The target was an orphan protein from Alteromonadales, or possibly one domain of it.

Target sequence: MNLLVSEKCASELKKDNSKITLYEVSQLLQTLEPKTFKSRPDVKKVQDSEQEIYVLKYKSMRMFFTFSKDEDLVLMSTSYN

Starting antibody Fv, with heavy (HC) and light (LC) chains each numbered sequentially: VH: EVQLQESGAELMKPGASVKISCKATGYPVKYNVMEWIKQRPGHSLEWIGEILPVLDMIYYNEKVKGKVTFTADASSNTAYMQLSSLTSEDSAVYYCARNPWGKGYWGQGTTLTVSS VL: DIELTQSPATLSVTPGDSVSLSCRASQSVGNNLHWYQQKSHESPRLLIKYASQSVSGIPSRFSGSGSGTDFTLSINSVETEDFGVYFCQQKKTPQSTFGGGTKLDIK

Modelled complex:
């Protein structure tokens, strides 16, 4: 299982982060597993998407992600409230 | 299959520098956290720090700040730890590791001996 | 830094005994506490992650419990292959730490 993140998304994480540290982001990424993530209370399926996109909520941040067919974690974007 | 292969044992003189490598197979180093851990003979495990290359995230144990430098090379899929200004207190086994992701992964350890 | 205190330092047991190993944190680490086993001349291996989560390939006789500051690793019916040193690690903060270890010896 691998982490896939675009350079654009990585750059956004590095810039937006006075309230959420990169360490906290790295810890969140380590908690996401392809077989168990759907049962987590902090994970919700994004409604009305054709792709199976999920959001992980952490403090004021939302991390949008999916798992590929090869069970790789794809970090698509982040947003703040 | 994930494997972490470290470089071979090192015998060094005080004051020198050494660079220990950790080659990963089965996953890309660029996108994953790599930890470095020290163990002196008869002592506990001592966390040295971690790197997540894609985010330029690097954390060092405060006790070794200034002694240790982490780097990673995506093209060779290898992480590196450099130790500078070696003393006999740096004599230990050094592990690279990826925990607790998956079932956890550890290199075989690199033994460093610094003769005074 | 968050200090992890493991007790007892050494535990001598007969195969078949059930044991509990303690790890106490100087401040709360939530569930961000992981357990490792190290046998002589080997790299450590992950036994339990996030206080109580099982790890693929680890025998079911190993289990973890606790949260916050008090954590326990339990081994039901110790086998001869289980002798070695057990460490806890917290990853709650960017200054991760390990406990001093508990040595599990054959009696």
């Amino acid at each position: 299982m691998n982490l896939l993140v675009s350079e654009k998304c990585a750059s956004e994480l590095k810039k937006d982060n006075s309230k959420i540290t990169l360490y906290e982001v790295s810890q969140l990424l380590q908690t996401l597993e392809p077989k168990t993530f759907k049962s987590r209370p902090d994970v919700k399926k994004v409604q009305d998407s054709e792709q199976e996109i999920y959001v992980l909520k952490y403090k004021s941040m939302r991390m949008f992600f999916t798992f590929s067919k090869d069970e790789d974690l794809v970090l698509m974007s982040t947003s703040y409230n | 299959e994930v494997q972490l292969q470290e470089s071979g044992a090192e015998l060094m003189k005080p004051g020198a520098s050494v660079k220990i490598s950790c080659k990963a197979t089965g996953y890309p180093v660029k996108y994953n956290v790599m930890e470095w851990i020290k163990q002196r003979p008869g002592h506990s495990l001592e966390w040295i720090g971690e790197i997540l290359p894609v985010l330029d995230m690097i954390y060092y144990n405060e006790k070794v700040k200034g002694k240790v430098t982490f780097t990673a090379d995506a093209s060779s899929n290898t992480a590196y730890m450099q130790l500078s200004s070696l003393t006999s207190e740096d004599s230990a086994v050094y592990y690279c590791a990826r925990n607790p992701w998956g079932k956890g992964y550890w290199g075989q350890g690199t033994t460093l001996t610094v003769s005074s | 830094d968050i200090e992890l205190t493991q007790s007892p330092a050494t535990l001598s047991v007969t195969p078949g005994d059930s044991v509990s190993l303690s790890c106490r944190a100087s401040q709360s680490v939530g569930n961000n506490l992981h357990w490792y086993q190290q046998k002589s001349h080997e790299s450590p291996r992950l036994l339990i992650k996030y206080a109580s989560q099982s790890v693929s390939g680890i025998p079911s006789r190993f289990s973890g419990s606790g949260s916050g500051t008090d954590f326990t690793l339990s081994i039901n019916s110790v086998e001869t292959e289980d002798f070695g040193v057990y460490f806890c690690q917290q990853k709650k903060t960017p200054q991760s730490t390990f406990g001093g270890g508990t040595k599990l010896d054959i009696k």

All structures and effects on binding were computed predictions, not measurements.

Round 1 changed LC Tyr50 to Ser, giving a predicted hit comparable to the parent sequence, the best design so far. The tyrosine in CDR-L2 had rested against target Thr31, whereas the short serine found no lasting partner. HC Leu55 also lost touch with target Leu22. Both contacts seemed dispensable here, but the parent kept its tyrosine.

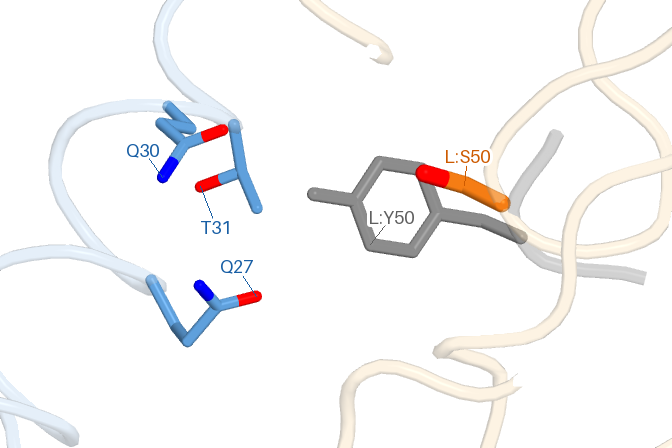
LC Tyr50 to Ser, with the old side chain in gray, the new in orange, and target Gln27, Gln30 and Thr31 in blue. Only one of the repeated predictions is pictured each time, with dashes for its possible hydrogen bonds; the text counts only contacts that most of the models share.

Round 2 changed LC Lys92 to Glu, and the modelled complex appeared more stable than the parent's. Both residues only grazed target Tyr23 from CDR-L3, so the contacts did not explain the gain, although reversing the charge may have mattered. Glu92 was carried forward.

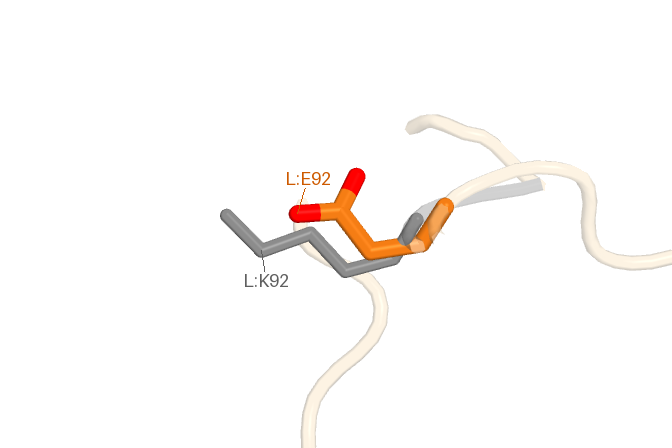
LC Lys92 to Glu, with no target residue close enough to draw.

In round 3, HC Asn32 to Phe decreased binding, according to the structural model. The CDR-H1 asparagine had hydrogen-bonded to target Asn2, and the mutant could not be placed reliably. A phenyl ring is bulkier and cannot replace an amide's hydrogen bonds, which probably accounted for the loss.

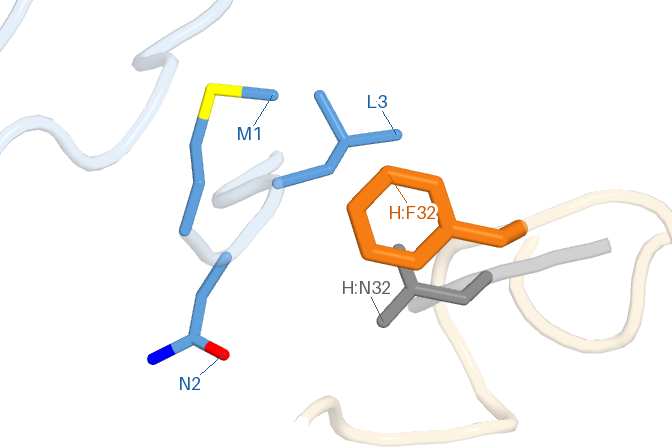
HC Asn32 to Phe, near target Met1, Asn2 and Leu3.

With HC Leu55 to Phe in round 4, the binder was expected to bind about as tightly as the parent. From CDR-H2, leucine had packed against a hydrophobic patch of target Ala10, Leu13 and Leu22. Phenylalanine preserved this packing and reached target Val25, while HC Arg98 lost its hydrogen bond to the target Met1 backbone. The patch apparently accepted a larger nonpolar residue without net benefit, and leucine stayed.

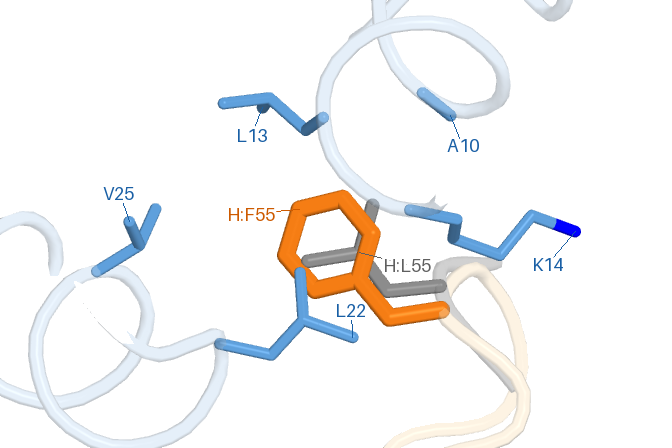
HC Leu55 to Phe, among target Ala10, Leu13, Lys14, Leu22 and Val25.

Round 5 changed HC Val29 to Phe and produced a much weaker predicted hit, with no dependable binding geometry. Valine had made no persistent target contact, so lost packing against the target was no explanation. Perhaps it supported CDR-H1 from within, where a large ring would distort the loop.

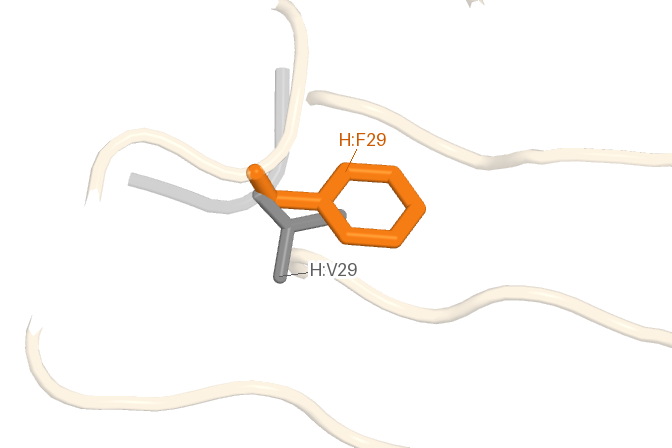
HC Val29 to Phe, with no target residue within drawing range.

Carrying LC Pro94 to Ser in round 6, the modelled complex appeared about as stable as the parent's. Serine lay against target Tyr23, as proline had. HC Glu50 also gained packing on that tyrosine, and HC Tyr59 a hydrogen bond to its backbone. These additions brought no clear advantage, and proline was retained.

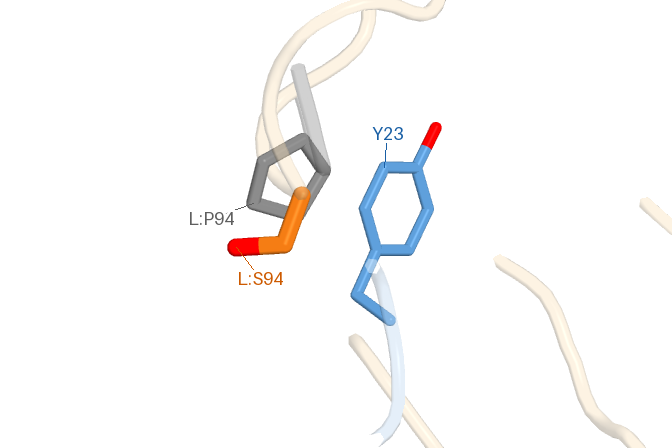
LC Pro94 to Ser, beside target Tyr23.

In round 7, the model indicated that HC Tyr27 to Phe left binding essentially unaffected. Either ring only brushed target Asn2, suggesting that the hydroxyl contributed little. Elsewhere, HC Tyr31 gained a backbone-to-backbone hydrogen bond with target Leu3 and HC Val33 met target Gln30, while HC Leu55 lost target Leu22. The mutation was not kept.

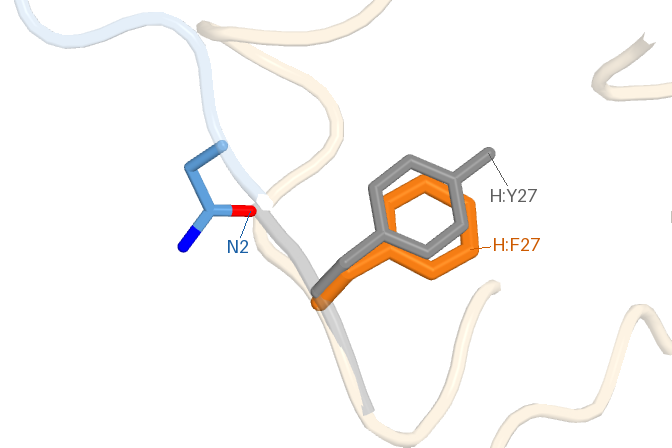
HC Tyr27 to Phe, near target Asn2.

With HC Leu55 to Glu in round 8, the binder was expected to bind far less tightly. Leucine had covered target Ala10, Leu13 and Leu22, but the glutamate variant had no trustworthy placement. Burying a carboxylate against nonpolar side chains strips away its water without supplying a partner, a likely reason why this patch tolerated phenylalanine but not glutamate.

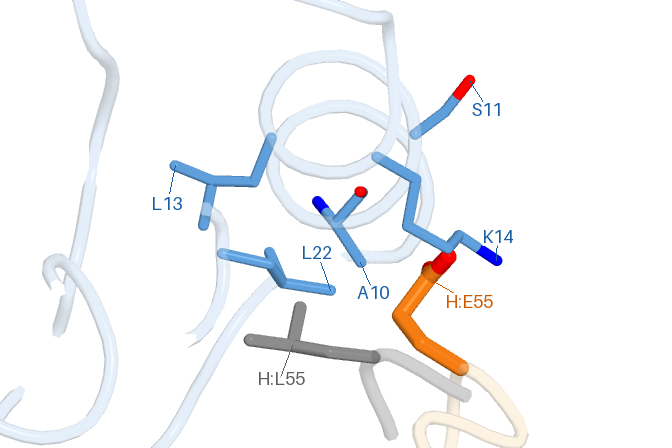
HC Leu55 to Glu, laid onto the earlier design's pose, with target Ala10, Ser11, Leu13, Lys14 and Leu22.

Round 9 combined HC Val54 to Ser with HC Arg98 to Thr, yielding a much weaker predicted hit. In the parent, valine had lightly touched target Ala10 and Lys14, and the CDR-H3 arginine had hydrogen-bonded to the target Met1 backbone. The mutant's position was uncertain. Serine offered less nonpolar surface and threonine far less reach, but neither could be blamed individually.

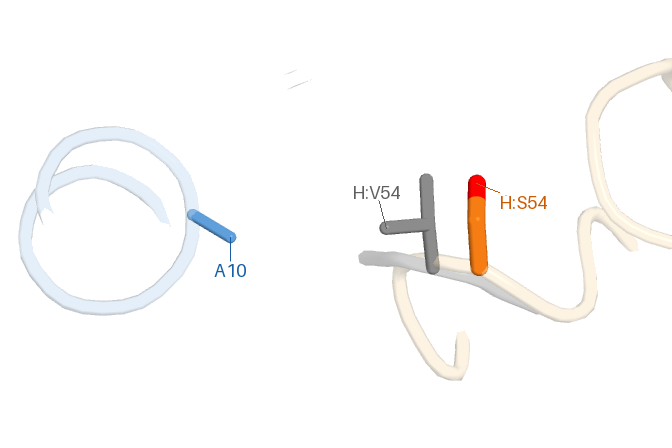
HC Val54 to Ser, near target Ala10.

Carrying LC Ser54 to Leu in round 10, the predicted complex appeared about as stable as before. Neither residue engaged the target consistently from this CDR-L2 position, so the added hydrophobic surface presumably had nothing to bind. The parent sequence stood.

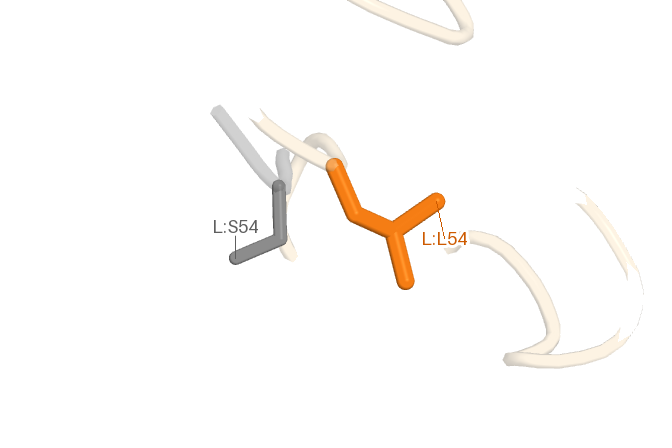
LC Ser54 to Leu, with no target residue near enough to show.

In round 11, LC Pro94 to Trp reduced binding in the structural model. Proline had sat against target Tyr23, whereas the tryptophan variant could not be positioned with confidence. Since serine had been tolerated, the bulk of the indole was a likelier cause than the loss of proline's rigidity.

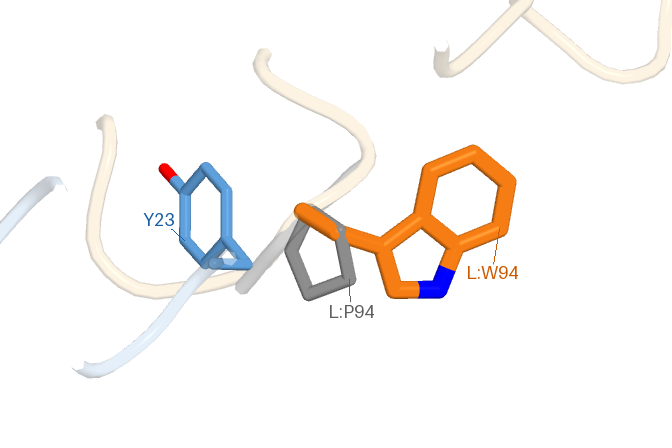
LC Pro94 to Trp, beside target Tyr23.

With HC Arg98 to Tyr in round 12, the binder was expected to bind more tightly. Tyrosine gave up arginine's hydrogen bond to the target Met1 backbone and made only glancing contact with that residue. However, HC Tyr31 gained packing on target Asn2 and a backbone-to-backbone hydrogen bond with target Leu3, while HC Leu55 exchanged target Leu13 for Leu3. The benefit may have come indirectly, through a closer fit to the target's N-terminal strand. Tyr98 entered the parent sequence.

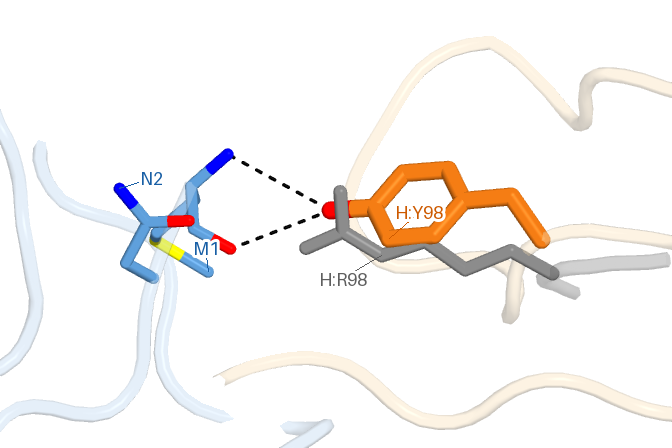
HC Arg98 to Tyr, near target Met1 and Asn2.

Round 13 changed HC Leu55 to His, and the predicted hit was far weaker than the parent. Leucine had been packed against target Leu3, Ala10 and Leu22, and the mutant lacked a credible pose. Phenylalanine had fitted here in an earlier parent, so histidine's polar ring nitrogens seemed more to blame than its size, consistent with the glutamate result.

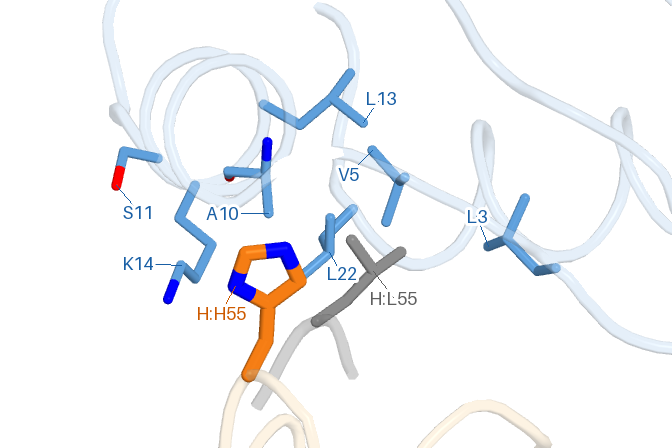
HC Leu55 to His, laid onto the earlier design's pose, with target Leu3, Val5, Ala10, Ser11, Leu13, Lys14 and Leu22.

Carrying both HC Pro28 to Gly and HC Pro100 to Gln in round 14, the modelled complex appeared more stable than the parent's. Pro28 had packed against target Asn2, whereas glycine hydrogen-bonded to it through the backbone. Pro100 had had no regular target partner, whereas the longer glutamine lay against target Gln30. Removing the prolines may have let CDR-H1 and CDR-H3 settle against the target, though their separate contributions were unknown. Both mutations were carried forward.

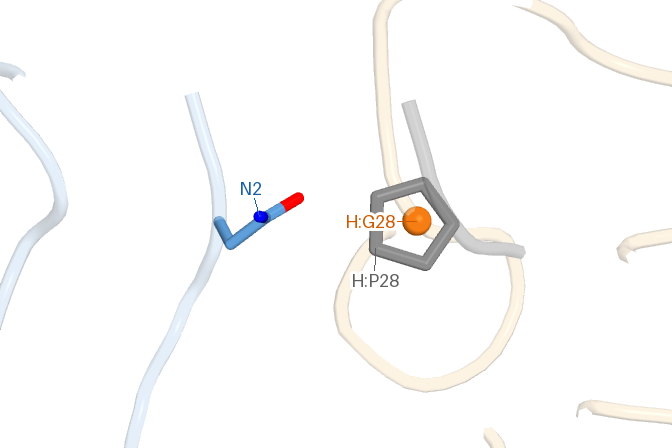
HC Pro28 to Gly, next to target Asn2.

In round 15, the reversion of HC Tyr98 to Arg increased binding, according to the model. Where tyrosine had only skimmed target Met1, arginine restored the hydrogen bond to its backbone, and HC Trp101 gained one to the target Gln30 backbone. Arginine was adopted again. Its comparison with tyrosine had reversed since round 12, suggesting that the preferred residue depended on the surrounding loops, now altered by Gly28 and Gln100.

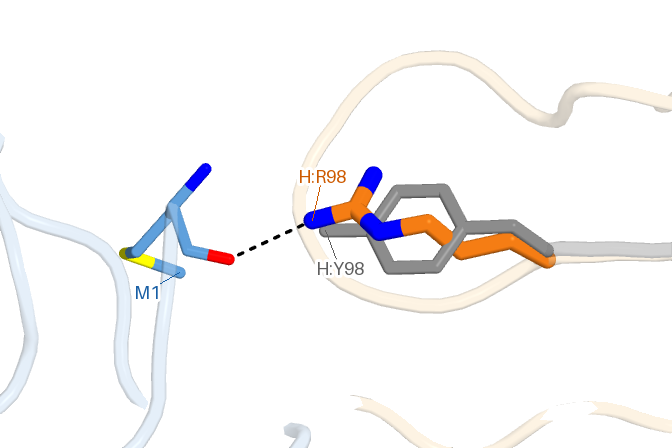
HC Tyr98 to Arg, beside target Met1.

With HC Leu52 to Phe in round 16, the binder was expected to bind about as tightly as the parent. The ring turned leucine's marginal contacts with target Leu3 and Ser26 into fuller packing, while nearby HC Leu55 gained target Leu3 and lost Ala10. The extra bulk seemed to redistribute packing more than improve it, and Leu52 remained.

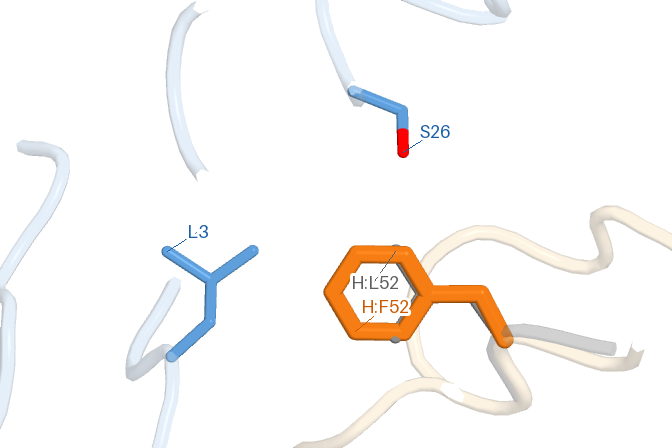
HC Leu52 to Phe, with target Leu3 and Ser26.

Round 17 paired HC Leu52 to Phe with LC Lys91 to Arg, giving a predicted hit comparable to the parent. Phenylalanine packed against target Leu3 but not Ser26, and HC Leu55 again traded target Ala10 for Leu3. Arginine, like lysine, hydrogen-bonded to target Tyr23 through its own backbone, which probably explained why this conservative swap added little to the round 16 result. Neither mutation was kept.

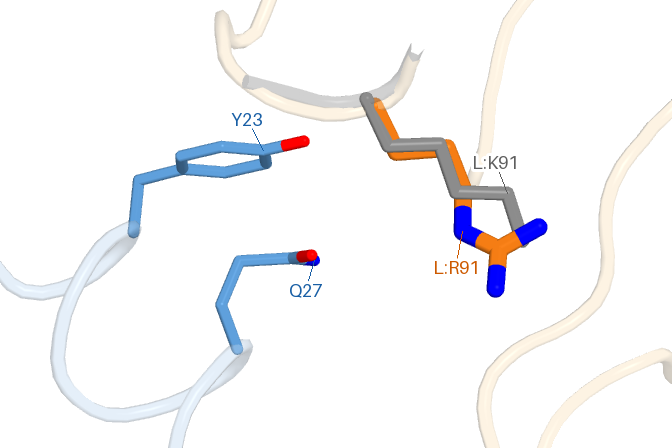
LC Lys91 to Arg, near target Tyr23 and Gln27.

The best design was therefore that of round 15, predicted to bind far better than the start. It carried LC Lys92 to Glu, HC Pro28 to Gly and HC Pro100 to Gln, with HC Arg98 restored.

Final sequence: VH: EVQLQESGAELMKPGASVKISCKATGYGVKYNVMEWIKQRPGHSLEWIGEILPVLDMIYYNEKVKGKVTFTADASSNTAYMQLSSLTSEDSAVYYCARNQWGKGYWGQGTTLTVSS VL: DIELTQSPATLSVTPGDSVSLSCRASQSVGNNLHWYQQKSHESPRLLIKYASQSVSGIPSRFSGSGSGTDFTLSINSVETEDFGVYFCQQKETPQSTFGGGTKLDIK

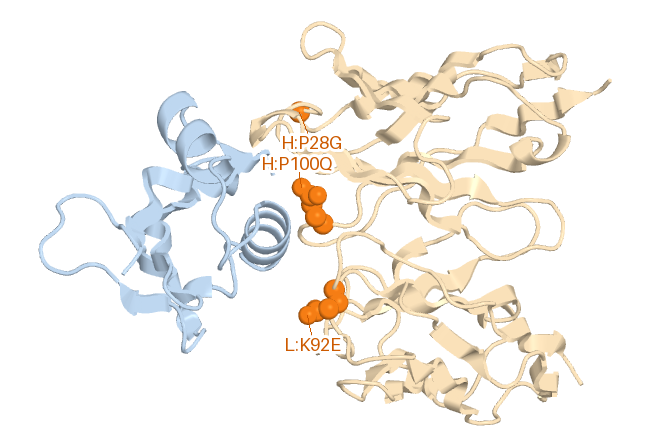
The whole final complex, with the target pale blue, the binder pale orange, and side chains differing from the start as orange spheres.

Overall, the predictions favored a binder that gripped the target's N-terminus and the helix running from Leu22 to Thr31. At the N-terminus, this meant hydrogen bonds from HC Gly28, Asn32 and Arg98, with aromatic packing and backbone pairing from HC Tyr31. The large ring of HC Trp101 spanned both regions, covering target Met1 to Leu3, Leu29 and Gln30, with HC Gln100 also against Gln30. Nonpolar HC Val54, Leu55 and Met57 covered the surface around target Val5, Ala10 and Leu22. Target Tyr23 was held by HC Tyr59 and CDR-L3, where a small residue suited LC position 94. Salt bridges from HC Asp56 to target Lys14 and LC Lys49 to target Glu33 persisted, though they were never tested directly.

The predictions also favored glutamate over lysine at LC 92, and glycine with glutamine over the prolines at HC 28 and 100, the setting in which arginine was preferred at HC 98. They argued against charged or polar residues at HC 55, bulky aromatics at HC 29, HC 32 and LC 94, and shortening HC 54 and 98 together to serine and threonine.